# Side-chain swaps in a minibinder against the CG43867 MyTH4 domain

The target was the MyTH4 domain of the uncharacterized Drosophila melanogaster protein CG43867.

Target sequence: HTKDTITAPLSSMHTETMQPEAIKLFKSIQLFMSVAVNQPGIDYHVVLAQNALQHALDMPELQTEMICILIKQTSRHLGQKLSVGVQVNKKLGKQTRQLLLCATQSLFTCDTQQAGHAQANGSSPTSIQAPSATPIIDCKSNPPVYSFVQGWQLLALAVSLFVPRSSRLLWYLKLHLSRNADTKTETGKYAAYCERALERTLKNGGRETKPSRMEVLSIL

Starting binder sequence: SVRANAERLYDRVDRGEVNEELTSRWLDALLRAALSGVPPSPAERRELRRMFRAVLAENLPPHELHD

Modelled complex:
Amino acid sequence: HTKDTITAPLSSMHTETMQPEAIKLFKSIQLFMSVAVNQPGIDYHVVLAQNALQHALDMPELQTEMICILIKQTSRHLGQKLSVGVQVNKKLGKQTRQLLLCATQSLFTCDTQQAGHAQANGSSPTSIQAPSATPIIDCKSNPPVYSFVQGWQLLALAVSLFVPRSSRLLWYLKLHLSRNADTKTETGKYAAYCERALERTLKNGGRETKPSRMEVLSIL
Amino acid sequence: SVRANAERLYDRVDRGEVNEELTSRWLDALLRAALSGVPPSPAERRELRRMFRAVLAENLPPHELHD
Repeated sequence: HTKDTITAPLSSMHTETMQPEAIKLFKSIQLFMSVAVNQPGIDYHVVLAQNALQHALDMPELQTEMICILIKQTSRHLGQKLSVGVQVNKKLGKQTRQLLLCATQSLFTCDTQQAGHAQANGSSPTSIQAPSATPIIDCKSNPPVYSFVQGWQLLALAVSLFVPRSSRLLWYLKLHLSRNADTKTETGKYAAYCERALERTLKNGGRETKPSRMEVLSIL
Repeated sequence: SVRANAERLYDRVDRGEVNEELTSRWLDALLRAALSGVPPSPAERRELRRMFRAVLAENLPPHELHD
């Protein structure tokens, strides 16, 4: 997670014309996450989500960028310790084995088959928000819980609409979702929802239009 | 192939038929990278590849290593 303004895309981009659009997308996602959702102002968040999602639908190269940004924004800075350590002499759980197989295979994927993962720097000026915005800055303090929840909500909407074409990014996304899925926490429930939505989108295909107001409200 | 060799390695992990220290370091490094929330850098990927090859060489007979 970061509140810094970026000056370059997080993913590999092949044309200079895409860089301003990727930066604009990141700023809109940061804005979406910077103020807590509340009932009186909920349409502020609905419109921000719809606009960010339509932006990525209009420019397919931004779909990869949006997924990279949302993975970054839903990752904790002082990540969880390896509480699921694997011990030799112990049968691997099915989920752990799949994780290890996917992670191992990803190390040797040919670079010509995919855009790189996030290469963008995170070094940028702090995002300047309107005076009423929450100031929790990603400068070594924990961000507010609502910011993470809203990042997950937006990721859930995104994976319902499109999936990364890169097999490496898809693996990384699946890993991120699997690591965070947990029915006992609010963000974990969204991560589990994202797993189901991703599978549906992979099976049935994506969409070309932003979600309706009601679709967004069902997630918020 | 990488997948086939990985499947053989992880079968041996289930049976405890691996060098414990080397294999545990590999599993910890891979999981740490996989759970970090960011993609591994090119340098990290090269190191992880090197470690995987070392783990395979230590734990699988040469006739089980294919491709």

All structures and binding effects here were computed, and would need experiments to confirm them.

(1) The first mutant changed Y to F at position 10, in binder helix 1. Y10 lay against target L92, L100 and L101 and hydrogen-bonded to T104. The prediction classed the swap as affinity-neutral, so the starting design remained the parent sequence. F10 could not be placed reliably, but the tie suggested that the hydroxyl was dispensable.

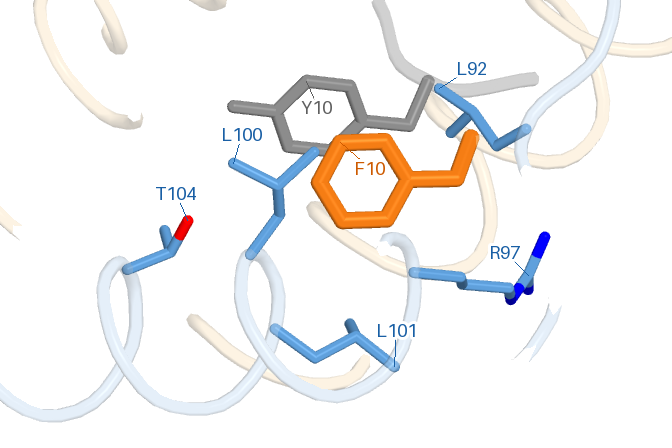
Y to F at position 10, with the old side chain gray, the new one orange, and target L92, R97, L100, L101 and T104 blue. Each close-up shows one of several predicted models, with close polar atoms joined by dashes; some don't hold up in repeat predictions, and the text doesn't count them.

(2) Next came R to M at position 45, in helix 3. R45 formed a salt bridge with target D111, hydrogen-bonded to the backbone of S106 and L107, and touched R168. Upon this swap, the complex was predicted to form slightly more readily, and M45 was carried forward. It rested on target L107 and W171. Covering those hydrophobic groups, and removing a positive charge beside R168, may have just outweighed the lost polar bonds.

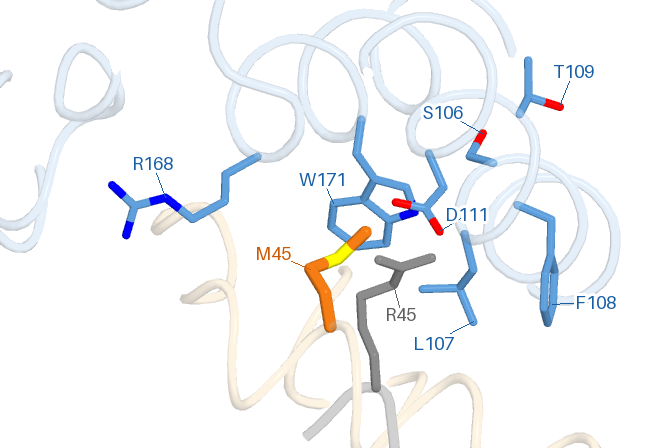
R to M at position 45, with target L107, D111, R168 and W171.

(3) This mutant paired A to H at position 6, in helix 1, with P to V at position 40, in the loop before helix 3. A6 touched target T104, and P40 touched W171. Checked in silico, it looked like a downgrade and was dropped. No dependable pose emerged. Histidine may have crowded the contact, or losing proline may have loosened the loop.

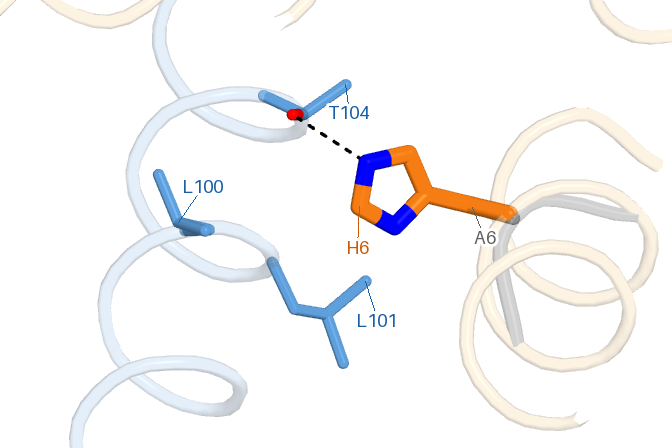
A to H at position 6, with the old binder laid onto the new pose, and target L100, L101 and T104.

(4) Helix 1 then took Y to T at position 10 and V to H at position 13. Both old residues touched target L92, and Y10 also reached L100, L101 and T104. The predicted classification was affinity-reducing, and the parent sequence stood. The new contacts were uncertain, though either polar replacement could have covered the target's leucines poorly.

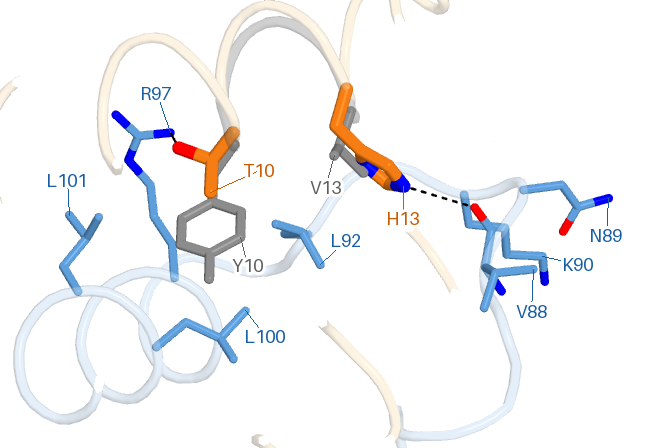
Y to T at position 10 and V to H at position 13, with target V88, L92, L100 and L101.

(5) In helix 2, D to F at position 28 came with A to M at position 33. D28 touched target V84 and hydrogen-bonded to the G85 backbone, while A33 only grazed W171 and Y172. The modelled complex formed about as readily as before, and neither swap was kept. F28 met target A130, P131 and A133, whereas M33 found no lasting partner. The contacts gained perhaps only replaced those lost, which included a hydrogen bond from binder E20 to target N89.

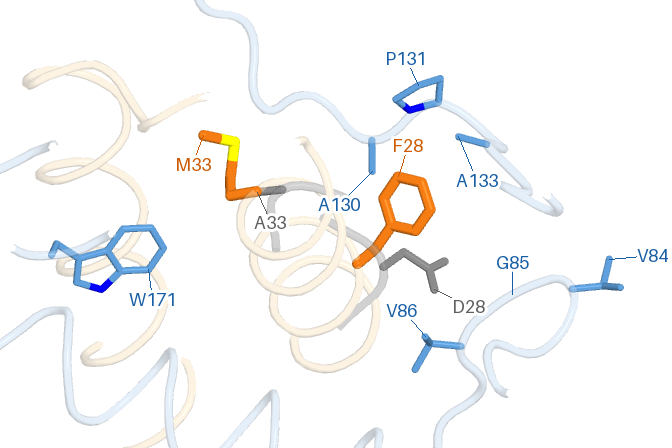
D to F at position 28 and A to M at position 33, with target V84, G85, P131 and W171.

(6) Two loops changed together, with G to Y at position 16 and P to D at position 39. G16 brushed target N89, and P39 sat against R168, L169 and Y172. Computationally this looked like a poorer binder, so the parent sequence stayed. The pose was too uncertain to explain why, although replacing glycine or proline can disturb a loop, and aspartate would be a poor match for L169 and Y172.

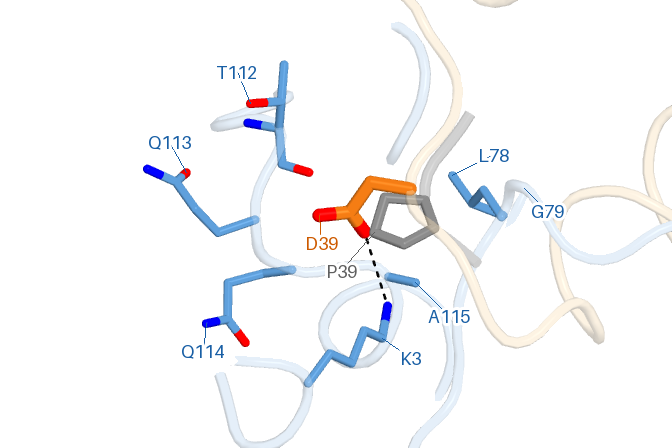
P to D at position 39, with the old binder laid onto the new pose, and target K3, L78, G79 and T112 to A115.

(7) This mutant combined D to S at position 28 with the reversion M to R at position 45. D28 contacted target V84 and G85, and M45 lay on L107 and W171. It was classed as affinity-reducing in the prediction and set aside. Neither new side chain could be located with confidence. The direction agreed with mutant 2, but the serine could also have contributed.

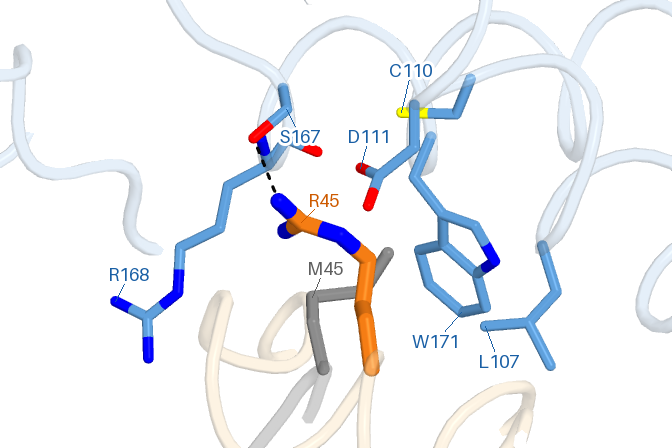
M to R at position 45, with target L107, D111, R168 and W171.

(8) The next swaps were V to T at position 13 and P to E at position 40, whose old side chains touched target L92 and W171, respectively. In the model, the complex probably formed less readily, and the parent sequence was retained. There was no trustworthy pose, but any loss might have reflected putting polar groups at hydrophobic contacts.

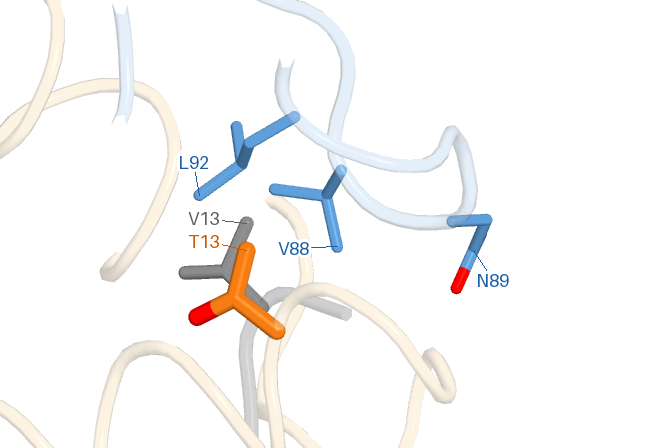
V to T at position 13, with target V88, N89 and L92.

(9) Here D to N at position 14, in helix 1, joined L to Y at position 35, in helix 2. D14 touched target K91, hydrogen-bonded to the L92 backbone and formed a salt bridge with R97; L35 touched L82. In silico the pair looked like an upgrade, and it entered the parent sequence. N14 gave up the salt bridge but kept the hydrogen bond and lay against target K91 and L92, while Y35 reached L99 and R179. An aromatic ring can suit both leucine and arginine, but the gain could have come from either swap.

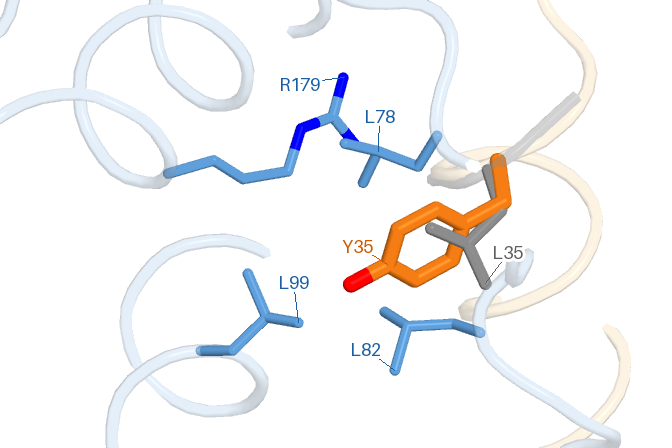
L to Y at position 35, with target L78, L82, L99 and R179.

(10) Y to L at position 10 was then tried with T to V at position 23, in helix 2. Y10 still met the target's leucine patch and T104, and T23 touched V88. The mutant was predicted to be affinity-neutral and was not adopted. L10 contacted target R97, L100 and L101, and V23 stayed on V88. A sizeable aliphatic side chain therefore seemed able to stand in for the ring, at least in this pairing.

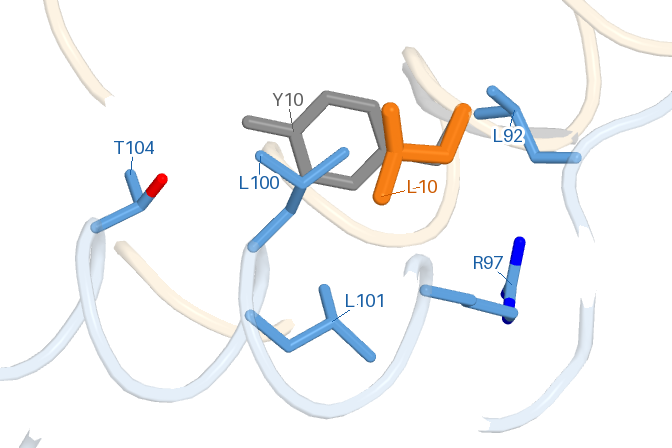
Y to L at position 10, with target L92, R97, L100, L101 and T104.

(11) Y to F at position 10 returned, alongside A to V at position 33. Y10 had the same partners as before, and A33 now rested on target W171. Upon these swaps, the complex was expected to form less readily, and both were discarded. F10 kept the leucine contacts without the T104 bond, and V33 stayed on W171, while binder R49 lost a salt bridge to target D111. Branched valine may have suited helix 2 poorly, but the contacts did not establish a cause.

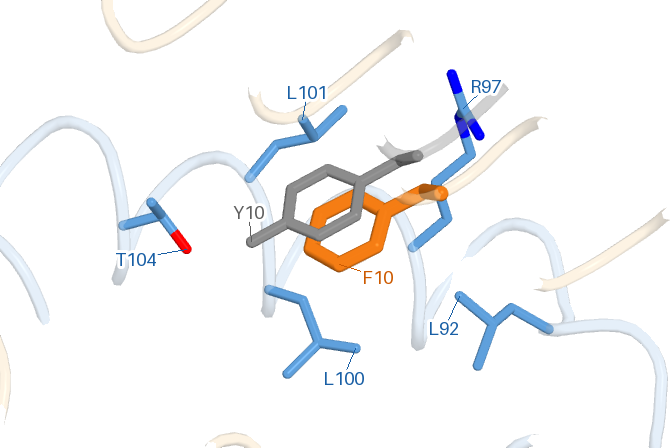
Y to F at position 10, with target L92, R97, L100, L101 and T104.

(12) A single swap, A to W at position 33, enlarged the same residue beside target W171. The computed result looked like a wash, so alanine stayed. W33 reached target A103, L107 and W171, and its backbone hydrogen-bonded to Y172. However, the pose shifted, costing binder G37 its bond to Y172 and binder P40 its contact with W171. Bulk was apparently tolerated, with the gains offset in the neighbouring loop.

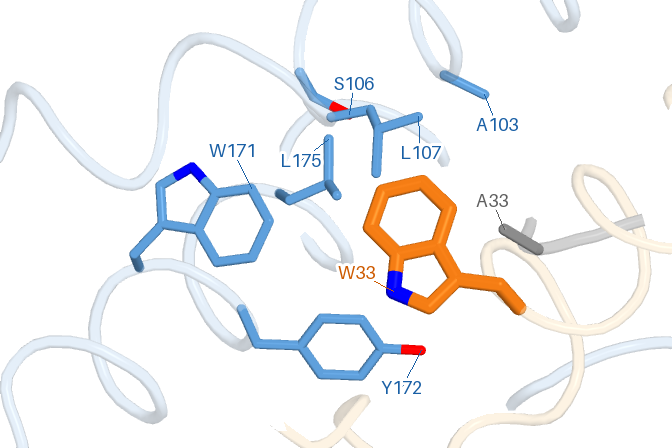
A to W at position 33, with target A103, L107, W171 and Y172.

(13) This mutant coupled Y to F at position 10 with S to I at position 24, in helix 2. Y10 contacted target L92, L100, L101 and T104, while S24 scarcely reached V88. The predicted classification was affinity-enhancing, and both swaps were carried forward. F10 lay against target L92, R97, L100 and L101, I24 settled on V88, and binder E7 gained a backbone hydrogen bond to R97. Better hydrophobic cover of V88 was a plausible reason, although I24 was never tested alone.

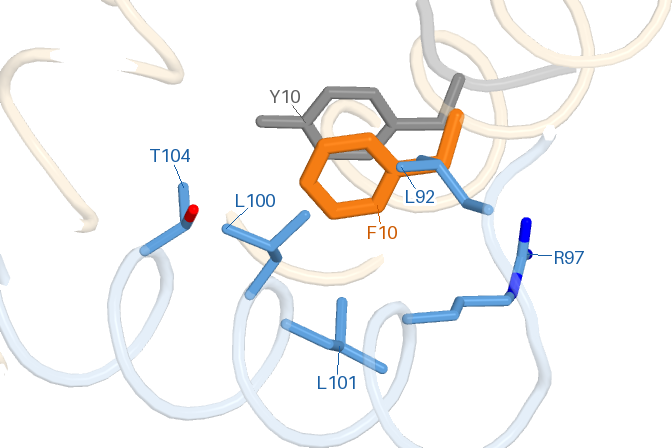
Y to F at position 10, with target L92, R97, L100, L101 and T104.

(14) N to D at position 19 came with M to L at position 45. N19, in a loop, had no consistent target contact, whereas M45 touched L107, R168 and W171. The modelled complex formed far less readily, and the parent sequence was unchanged. D19 likewise found no steady partner, and L45 retained only R168. Leucine may have lacked methionine's reach and flexibility, though an effect of the new charge could not be excluded.

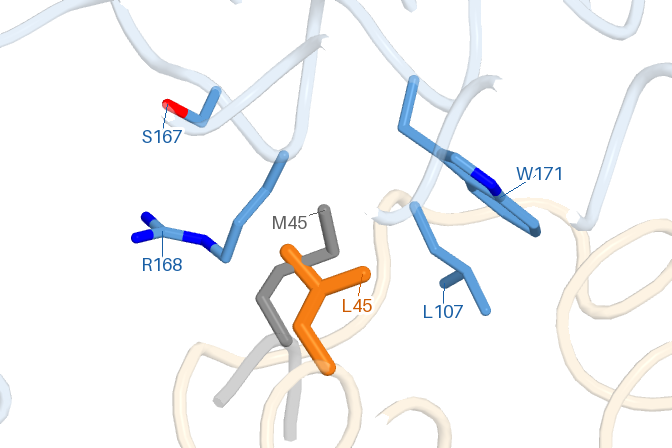
M to L at position 45, with target L107, S167, R168 and W171.

(15) W to F at position 26 altered a helix 2 residue that leaned on target T104. Checked in silico, it looked like a downgrade, and tryptophan stayed. F26 hardly reached T104, and binder N14, P39 and M45 lost contact with target L92, C68 and R168, respectively. Despite new contacts elsewhere, the smaller ring probably filled this space less well.

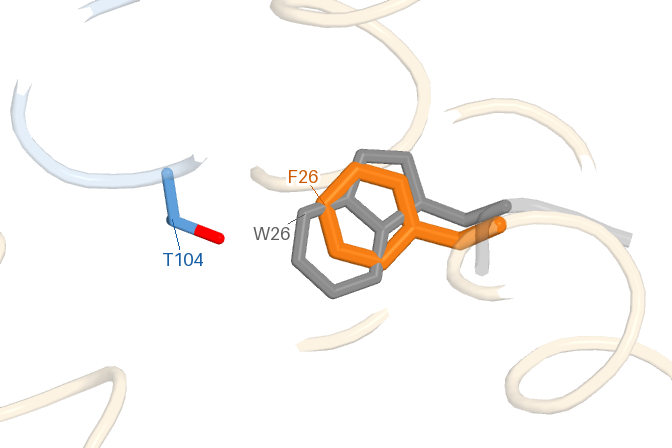
W to F at position 26, with target T104.

The best design overall was mutant 13, carrying F10, N14, I24, Y35 and M45. It was predicted to bind far better than the starting design, with moderate confidence in the modelled interface.

Final binder sequence: SVRANAERLFDRVNRGEVNEELTIRWLDALLRAAYSGVPPSPAEMRELRRMFRAVLAENLPPHELHD

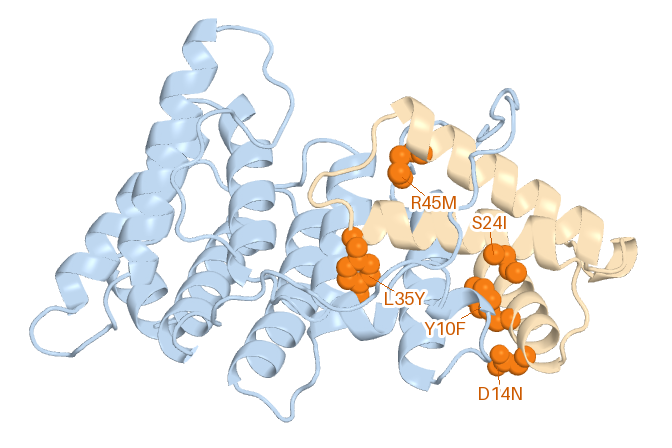
The final complex, with the target pale blue, the binder pale orange, and side chains that differ from the start as orange spheres.

The predictions favored hydrophobic cover of target L92, L100, L101, L107 and W171. On the binder, that meant a large, mostly nonpolar residue at position 10, with no need for a hydroxyl, and flexible methionine at 45, along with tryptophan at 26 against target T104. Isoleucine at 24, by target V88, and tyrosine at 35, by L99 and R179, were each favored as part of a pair, as was asparagine at 14. Alanine sufficed at 33. Binder L27, L30, L31, L48 and F52 supplied further packing, and binder D11 and R49 formed salt bridges with target R97 and D111, though none of these was varied.

The predictions disfavored a smaller ring at binder position 26 and, mildly, arginine at 45. On the weaker evidence of paired swaps, they also argued against histidine at 6, threonine at 10, polar residues at 13, valine at 33, leucine at 45, and replacing the prolines at 39 and 40 that lay against target Y172 and W171.